The target is tryptophanase from Mycobacterium sp. JS623, possibly a single domain of it.

Target sequence: MGGVNTRSGAHKPTQRPVLPDDTKLAWELADTARNHLSAAETSSVHIAIGLGDQFAAIDLLLTVIAREQVHADADLMATVTAWLDCYRGHDDEPRLRDLLAGVAAGACPARAPDAVRRDDPGLDAATA

Starting binder: DEIERLAREIEEALDRGETDYDRMMDLFLRLARALREQGRSVDIVRDRLRDIYRRFQGSPLHYSVAEYIEYFFYLYYGDGRLLAQ

The predicted pose of the binder on its target:
């Protein structure tokens, strides 16, 4: 008796993960980092989320979480990964992917300081 | 509409160069409270707030305006998420 489910291999590759709600994601990351944000960082996150620049908020929050080696649960990290997968080709995506990897690995070795400084965010370009 | 009136009052005060911190903060917080109490999305005013923020970058009023906007969102999103934590 042959398999009656003969078409099981013909399904479409349309099961992309649903894009996470990036406002909700930003607030979940803010909750995770809340005891590690400076007053200035907190203000920047709140303003970015409020003004609809969730990318800038998430960028800042991941930077803080990686810098401070904050524990973030696996479900949250999976959501960040899914969010970031929607930004393939974005100029900042590779850097954010590296930050995310550092969060996942942050407890093992003493974190190597990659010439990171506490400079203004405009270091990489004239920002608008 | 109370939300539209408050948003216009904020814009007109800033256009006149209003520098009274307490007056401006009161206007921004009343706008946030009205949106929250009516259950309306901040999307209604987000572009206007973004325009205000951009207008005042590089201004002597920049830090005051940033603070008004931060406290607006702090009140709108329910301070319990960030204040109580």
């Amino acid at each position: 008796m042959g398999g009656v489910n003969t078409r099981s291999g013909a399904h479409k590759p349309t099961q992309r993960p649903v894009l996470p709600d990036d406002t909700k994601l930003a607030w979940e990351l803010a909750d995770t980092a809340r005891n590690h944000l400076s007053a200035a960082e907190t203000s920047s996150v709140h303003i970015a989320i409020g003004l609809g620049d969730q990318f800038a908020a998430i960028d800042l929050l991941l930077t803080v979480i990686a810098r401070e080696q904050v524990h973030a649960d696996a479900d949250l990290m999976a959501t960040v990964t899914a969010w970031l997968d929607c930004y393939r080709g974005h100029d900042d995506e590779p850097r954010l992917r590296d930050l995310l990897a550092g969060v996942a690995a942050g407890a093992c070795p003493a974190r190597a300081p990659d010439a990171v400084r506490r400079d203004d965010p405009g270091l990489d370009a004239a920002t608008a | 509409d109370e939300i539209e009136r408050l948003a216009r009052e904020i814009e007109e005060a800033l256009d006149r160069g209003e520098t009274d911190y307490d007056r401006m903060m009161d206007l921004f917080l009343r706008l946030a409270r009205a949106l929250r109490e009516q259950g309306r999305s901040v999307d209604i005013v987000r572009d206007r707030l973004r325009d205000i923020y951009r207008r005042f970058q590089g201004s002597p009023l920049h830090y005051s305006v940033a603070e008004y906007i931060e406290y607006f969102f702090y009140l709108y999103y329910g301070d319990g998420r960030l204040l109580a934590q």

Nothing here is measured in the laboratory: all structures and binding effects are computational predictions.

Q: What does p.Gln85Leu do at the binder's tail? The starting design, the first template for mutation, has no reliable docking position, so Gln85 has no known partner.

A: The mutation is predicted to be harmless, with no real gain. Docking remains uncertain, and the template stays.

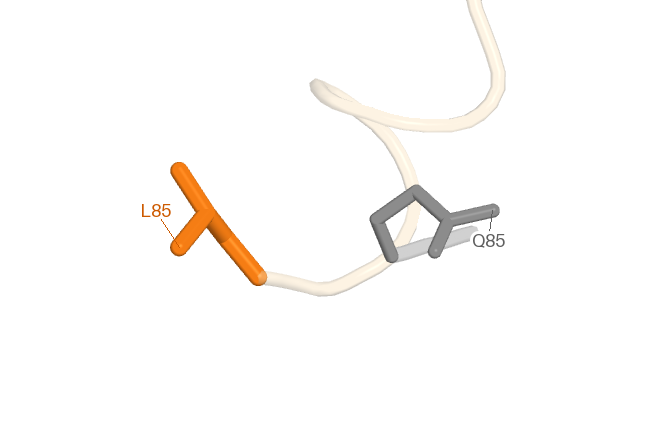
Overlay of p.Gln85Leu, with the old side chain gray and the new one orange; target residues, blue in close-ups, are too distant to appear. These views use one predicted model apiece and draw its polar contacts as dashes; a bond that most other predictions lack is treated as absent in the text.

Q: How does p.Tyr53Val fare in the binder's third helix, where no contact can be assigned to the tyrosine?

A: It is predicted to be harmful and is dropped. Neither version docks convincingly, so contacts cannot explain why.

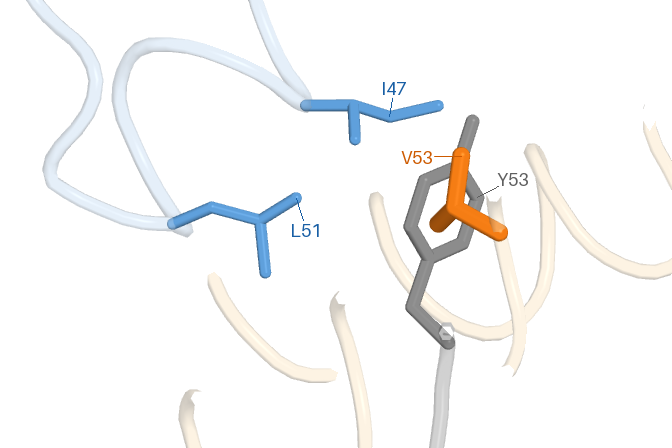
p.Tyr53Val with target Ile47 and Leu51.

Q: What follows from combining p.Glu70Ser and p.Tyr76His in the fourth helix with p.Leu83Tyr in the tail? None of the old residues has an established contact.

A: This step is predicted to be very helpful, and all three mutations enter the template. The binder now has a credible pose, with Ser70 resting against target Ser43 and His46 and hydrogen-bonding to the histidine. Binder His76 and Tyr83 make no lasting target contact. A small polar residue may let the helices approach closely, but no mutation can be credited alone.

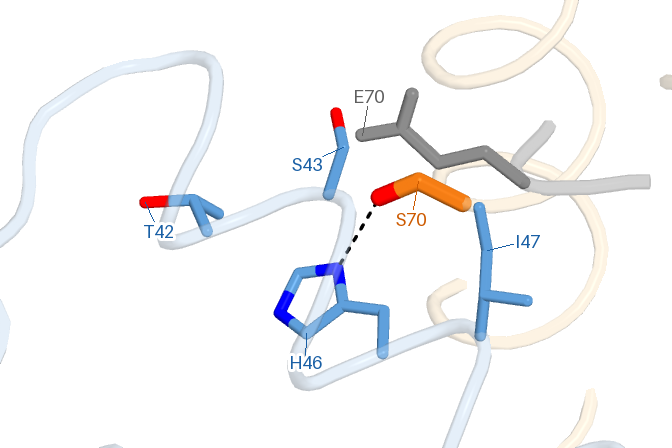
p.Glu70Ser with target Thr42, Ser43, His46 and Ile47.

Q: Binder Phe73 lies against target Gly50 and Leu51. What happens with p.Phe73Leu?

A: The change is predicted to be very harmful, and Phe73 stays. The pose becomes unreliable. Glycine leaves the helix backbone exposed, and a flat ring probably covers it better than branched leucine.

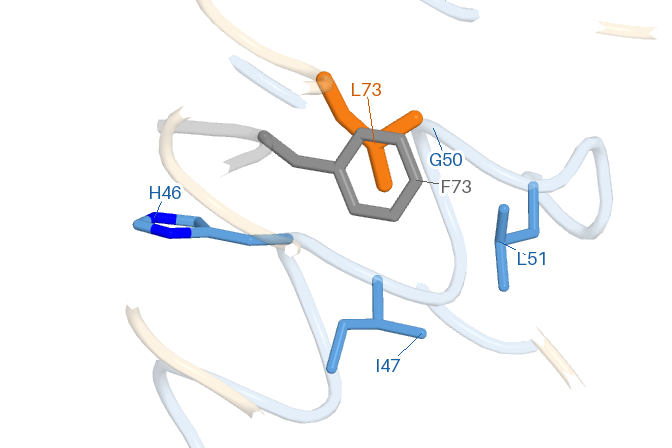
p.Phe73Leu with target His46, Ile47, Gly50 and Leu51.

Q: And p.Tyr53Arg, replacing a binder ring that leans on target Ile47?

A: Predicted to be very harmful, it is discarded. No dependable pose remains. A flexible, charged side chain is probably a poor partner for greasy isoleucine.

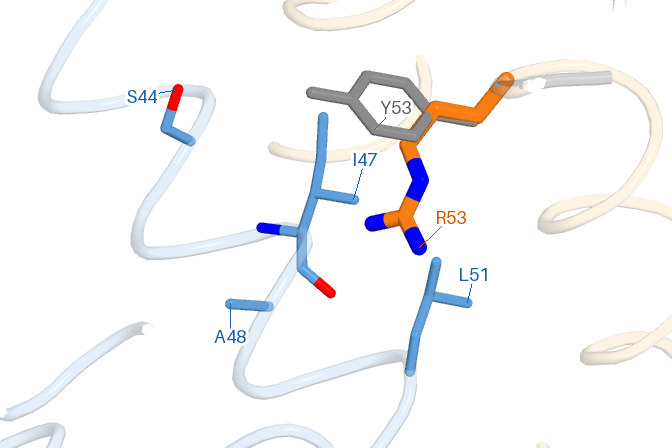
p.Tyr53Arg overlaid on the earlier pose, with target Ser44, Ile47, Ala48 and Leu51.

Q: Binder Ser70 touches target Ser43 and hydrogen-bonds to His46. What is the effect of p.Ser70Thr?

A: This too is predicted to be very harmful, so serine remains. Docking turns uncertain although the hydroxyl survives, suggesting little room for an added methyl group. Threonine is also less comfortable in helices.

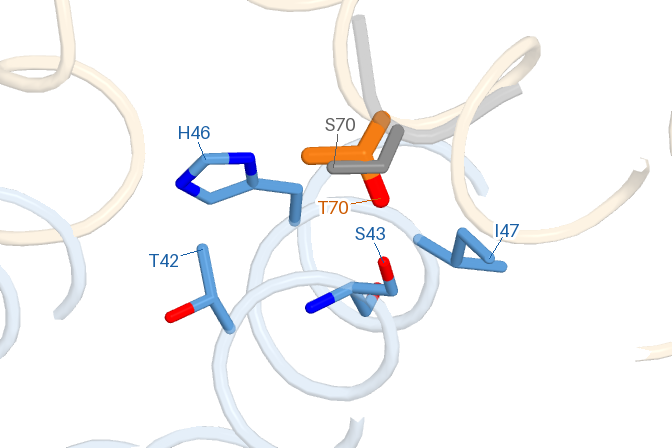
p.Ser70Thr overlaid on the earlier pose, with target Ser43 and His46.

Q: What about p.Ser70Met at that same contact with target Ser43 and His46?

A: Methionine is predicted to be very harmful and is not kept. The binder loses its defined position, plausibly because the side chain is longer and lacks serine's hydroxyl.

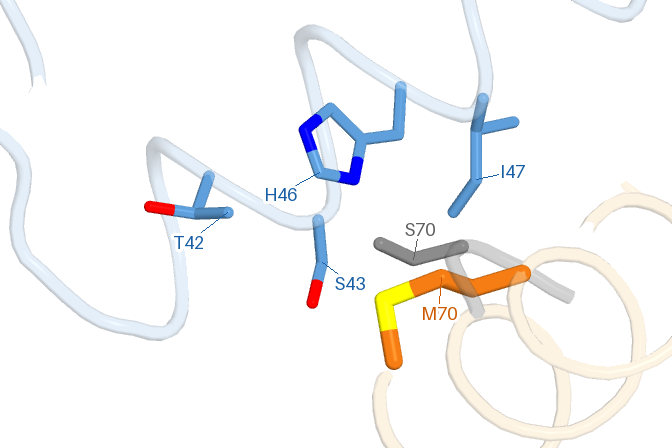
p.Ser70Met with target Thr42, Ser43, His46 and Ile47.

Q: How does the binder respond to p.Phe73Ala, which removes the ring over target Gly50 and Leu51?

A: The removal is predicted to be very harmful, leaving the template unchanged. No trustworthy pose emerges. A methyl group presumably covers too little of this nonpolar patch.

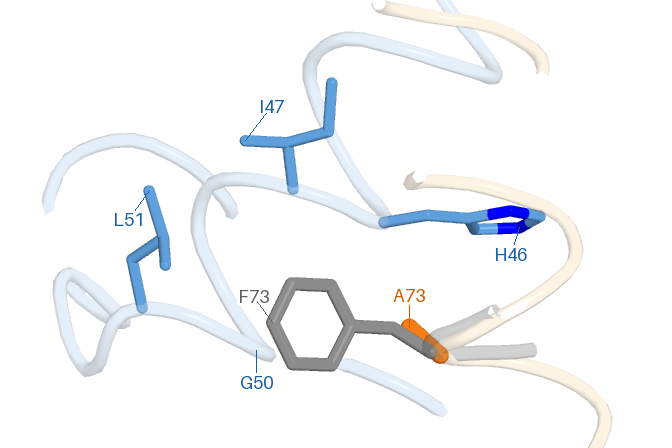
p.Phe73Ala overlaid on the earlier pose, with target Gly50 and Leu51.

Q: What comes of p.Arg46Met, p.Glu67Arg and p.Ile69Leu together? Binder Arg46 hydrogen-bonds to the backbone of target Gly50 and touches Leu51, Glu67 grazes target Ser43, and Ile69 meets target Ile47.

A: The set is predicted to be very harmful and is dropped. Docking is no longer reliable. Methionine cannot replace arginine's hydrogen bond, but the charge reversal or reshaped hydrophobic contact could also be responsible.

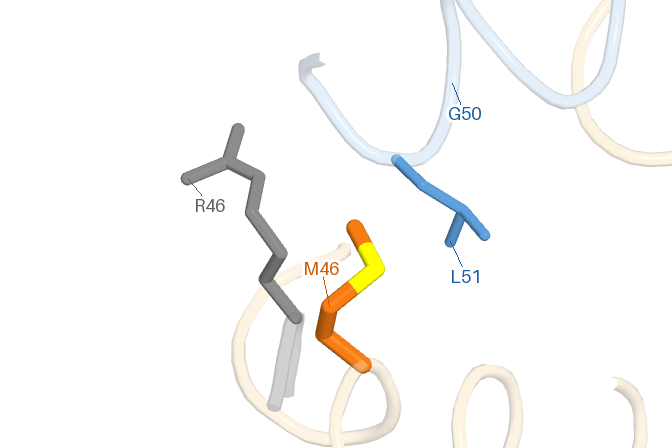
p.Arg46Met with target Gly50 and Leu51.

Q: What does p.Phe73Tyr do to the ring that covers target Gly50 and Leu51?

A: The added hydroxyl is predicted to be very harmful, and phenylalanine stays. The pose becomes doubtful, so aromaticity alone seems insufficient. The hydroxyl may crowd the site or be buried without a partner.

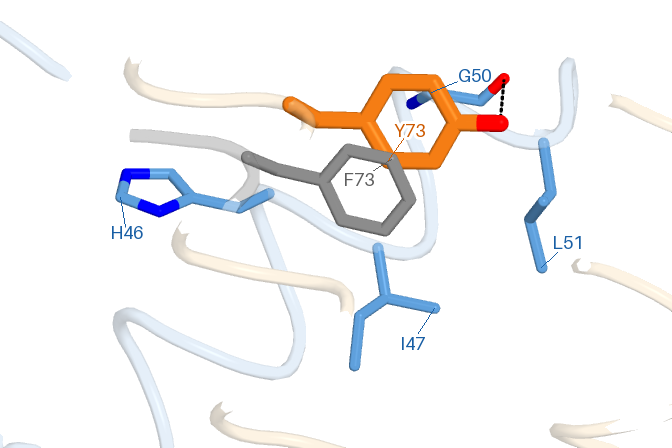
p.Phe73Tyr with target His46, Ile47, Gly50 and Leu51.

Q: How do p.Ser70Glu, p.Phe73Thr and p.Leu82Val fare together? The old residues contact target Ser43 and His46, Gly50 and Leu51, and Trp27, respectively.

A: Their combination is predicted to be very harmful and is not adopted. The binder settles differently. Glu70 hydrogen-bonds to target Ser43 and still touches His46, while Thr73 bonds to the backbone of target His46 and Gly50 and touches Ile49. Val82 loses steady target contact. Binder Arg46 gains target Gly52, and binder Tyr53 and Ile69 gain target Leu51. These additions apparently cannot repay the lost packing, though the blame cannot be divided.

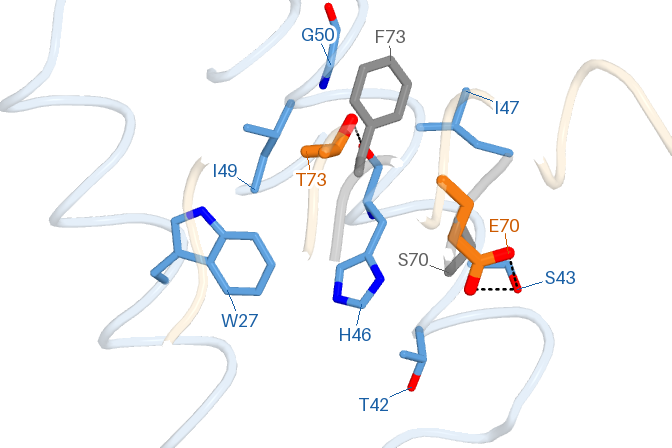
p.Phe73Thr and p.Ser70Glu with target Ser43, His46, Ile49 and Gly50.

Q: Binder Ala66, in the fourth helix, just brushes target Ser43 and Ile47. What does p.Ala66Lys bring?

A: Lysine is predicted to be harmful, so alanine remains. Lys66 lies against target Ile47, but binder Ile69 loses that partner and Ser70 loses its packing with target His46. The longer chain may wedge the helices apart.

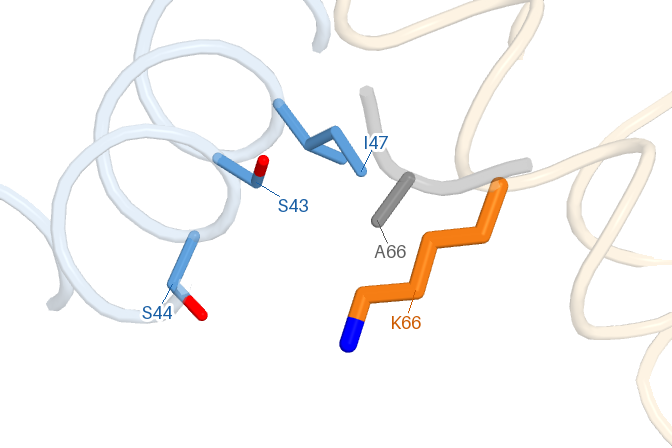
p.Ala66Lys with target Ser43, Ser44 and Ile47.

Q: What results from p.Tyr53Trp, p.Ile69Gln and p.Phe73Pro? Binder Tyr53 and Ile69 share target Ile47, while Phe73 covers target Gly50 and Leu51.

A: The step is predicted to be very harmful and is set aside. No convincing pose survives. Proline may disrupt the helix, glutamine adds polarity and tryptophan adds bulk, but their effects are not separated.

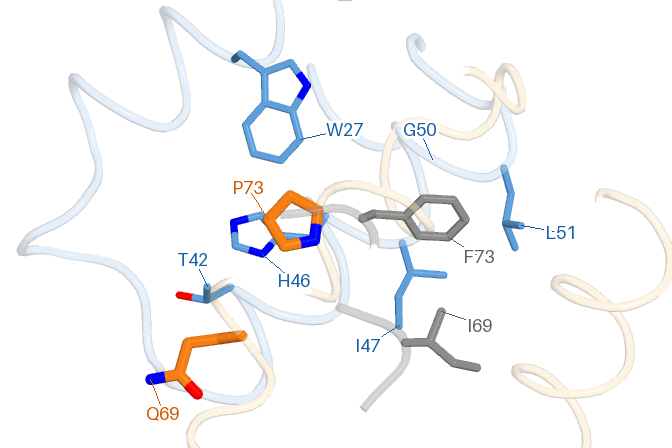
p.Phe73Pro and p.Ile69Gln overlaid on the earlier pose, with target Ile47, Gly50 and Leu51.

Q: And p.Tyr53Ala with p.Glu67Ile and p.Ser70Tyr? Binder Tyr53 meets target Ile47, Glu67 skims target Ser43, and Ser70 contacts both Ser43 and His46.

A: These are jointly predicted to be very harmful, and none is kept. The binder's placement is unresolved. Losing one ring and forcing another into serine's small space could both contribute.

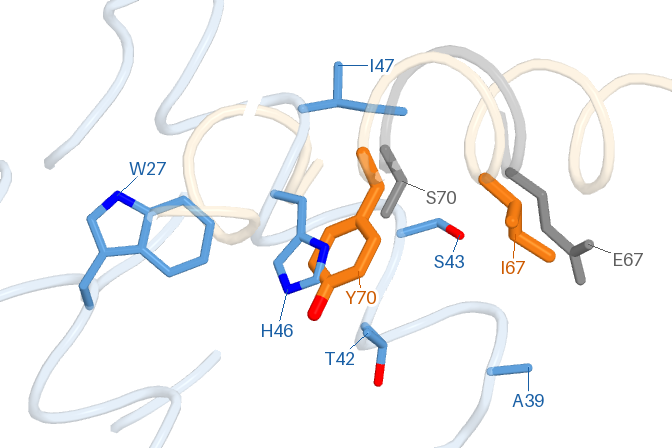
p.Ser70Tyr and p.Glu67Ile overlaid on the earlier pose, with target Ser43 and His46.

Q: What happens with p.Arg46His, in the third helix, where arginine bonds to the backbone of target Gly50 and touches Leu51?

A: The swap is predicted to be harmful, so arginine stays. Histidine makes both of the same contacts, which therefore do not explain the loss. Arginine's reach and positive charge may better suit the carbonyls at the end of the target helix.

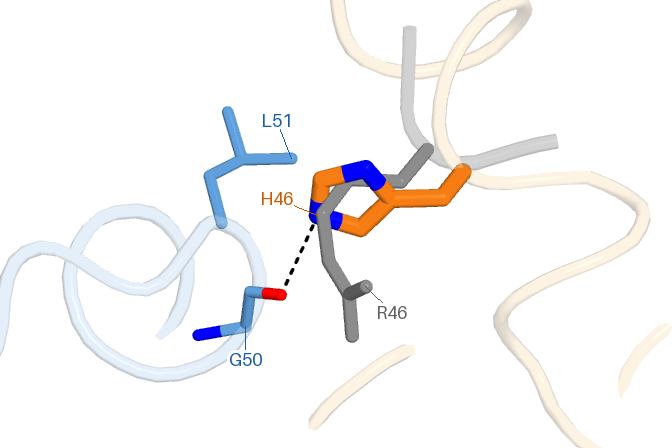
p.Arg46His with target Gly50 and Leu51.

Q: How do p.Ala66Tyr, p.Phe73His and p.Tyr74His turn out? Binder Ala66 lightly contacts target Ser43 and Ile47, Phe73 covers target Gly50 and Leu51, and Tyr74 rests on target His46.

A: Together they are predicted to be very harmful, and the template is unchanged. Docking loses its certainty. Crowding at position 66 and smaller, more polar rings at 73 and 74 are all possible causes.

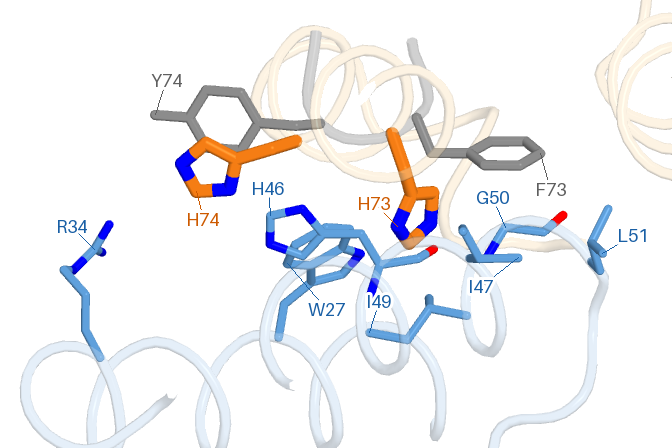
p.Phe73His and p.Tyr74His overlaid on the earlier pose, with target His46, Gly50 and Leu51.

Q: Binder Tyr77, late in the fourth helix, lies against target Trp27. What does p.Tyr77Ala do?

A: It is predicted to be very helpful and joins the template. Ala77 still touches target Trp27, and the pose shifts. The tyrosine may have held the binder away from this bulky ring, whereas alanine permits a closer fit.

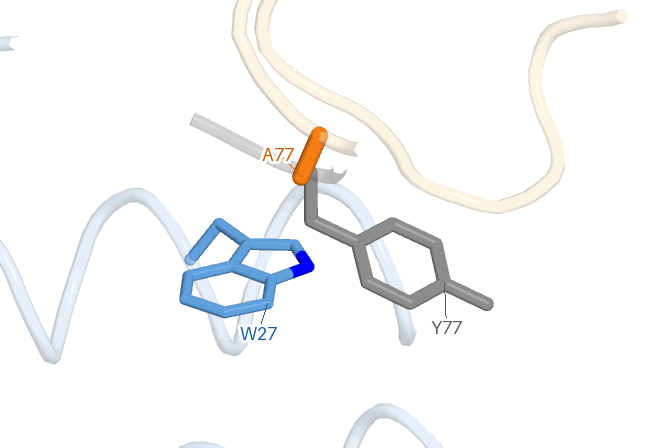
Overlay of p.Tyr77Ala on the new pose, with target Trp27.

Q: What about neighboring p.Gly78His, where the binder's glycine has no lasting target contact?

A: Histidine is predicted to be helpful and is carried forward. The pose moves again, with His78 against target Trp27 and hydrogen-bonded to target Asp31. Its ring probably suits this spot by offering both a flat surface and a hydrogen-bond donor.

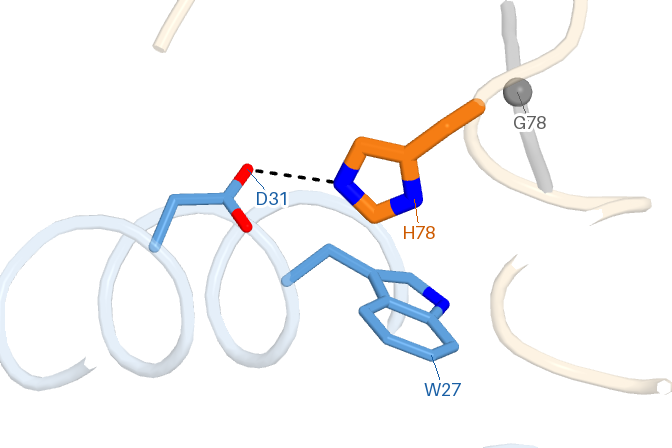
p.Gly78His with target Trp27 and Asp31.

The best design carries p.Glu70Ser, p.Tyr76His, p.Tyr77Ala, p.Gly78His and p.Leu83Tyr. It is predicted to bind far better than the start, with a confidently modelled interface.

Final binder: DEIERLAREIEEALDRGETDYDRMMDLFLRLARALREQGRSVDIVRDRLRDIYRRFQGSPLHYSVAEYISYFFYLHAHDGRLYAQ

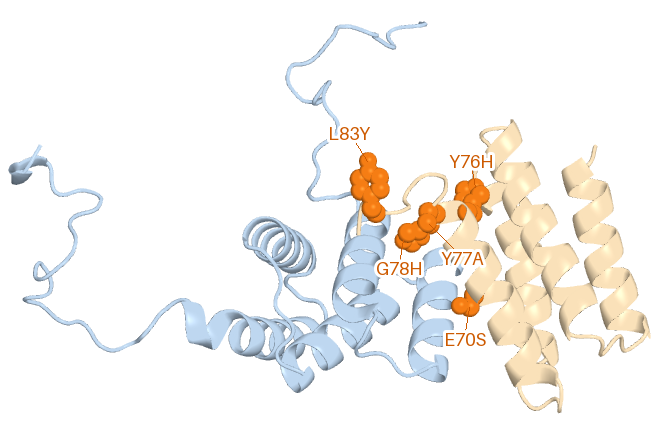
The final complex, with the target pale blue, the binder pale orange and side chains that differ from the start as orange spheres.

The predictions favor a binder that covers target Ile47, Gly50, Leu51 and Trp27 with closely fitted nonpolar surfaces. Binder Phe73 touches all four, and even leucine or tyrosine is a poor substitute. Binder Tyr53 and Ile69 share target Ile47, while Tyr74 spans target Trp27 and His46.

Around that core, the favored hydrogen bonds run from binder Arg46 and Arg50 to the backbone of target Gly50 and Leu51, from Ser70 to target His46, and from His78 to target Asp31. Small side chains are preferred at binder positions 66, 70 and 77. The predictions argue against adding bulk there, putting charge at position 53, or trading the Phe73 ring for extra polar contacts.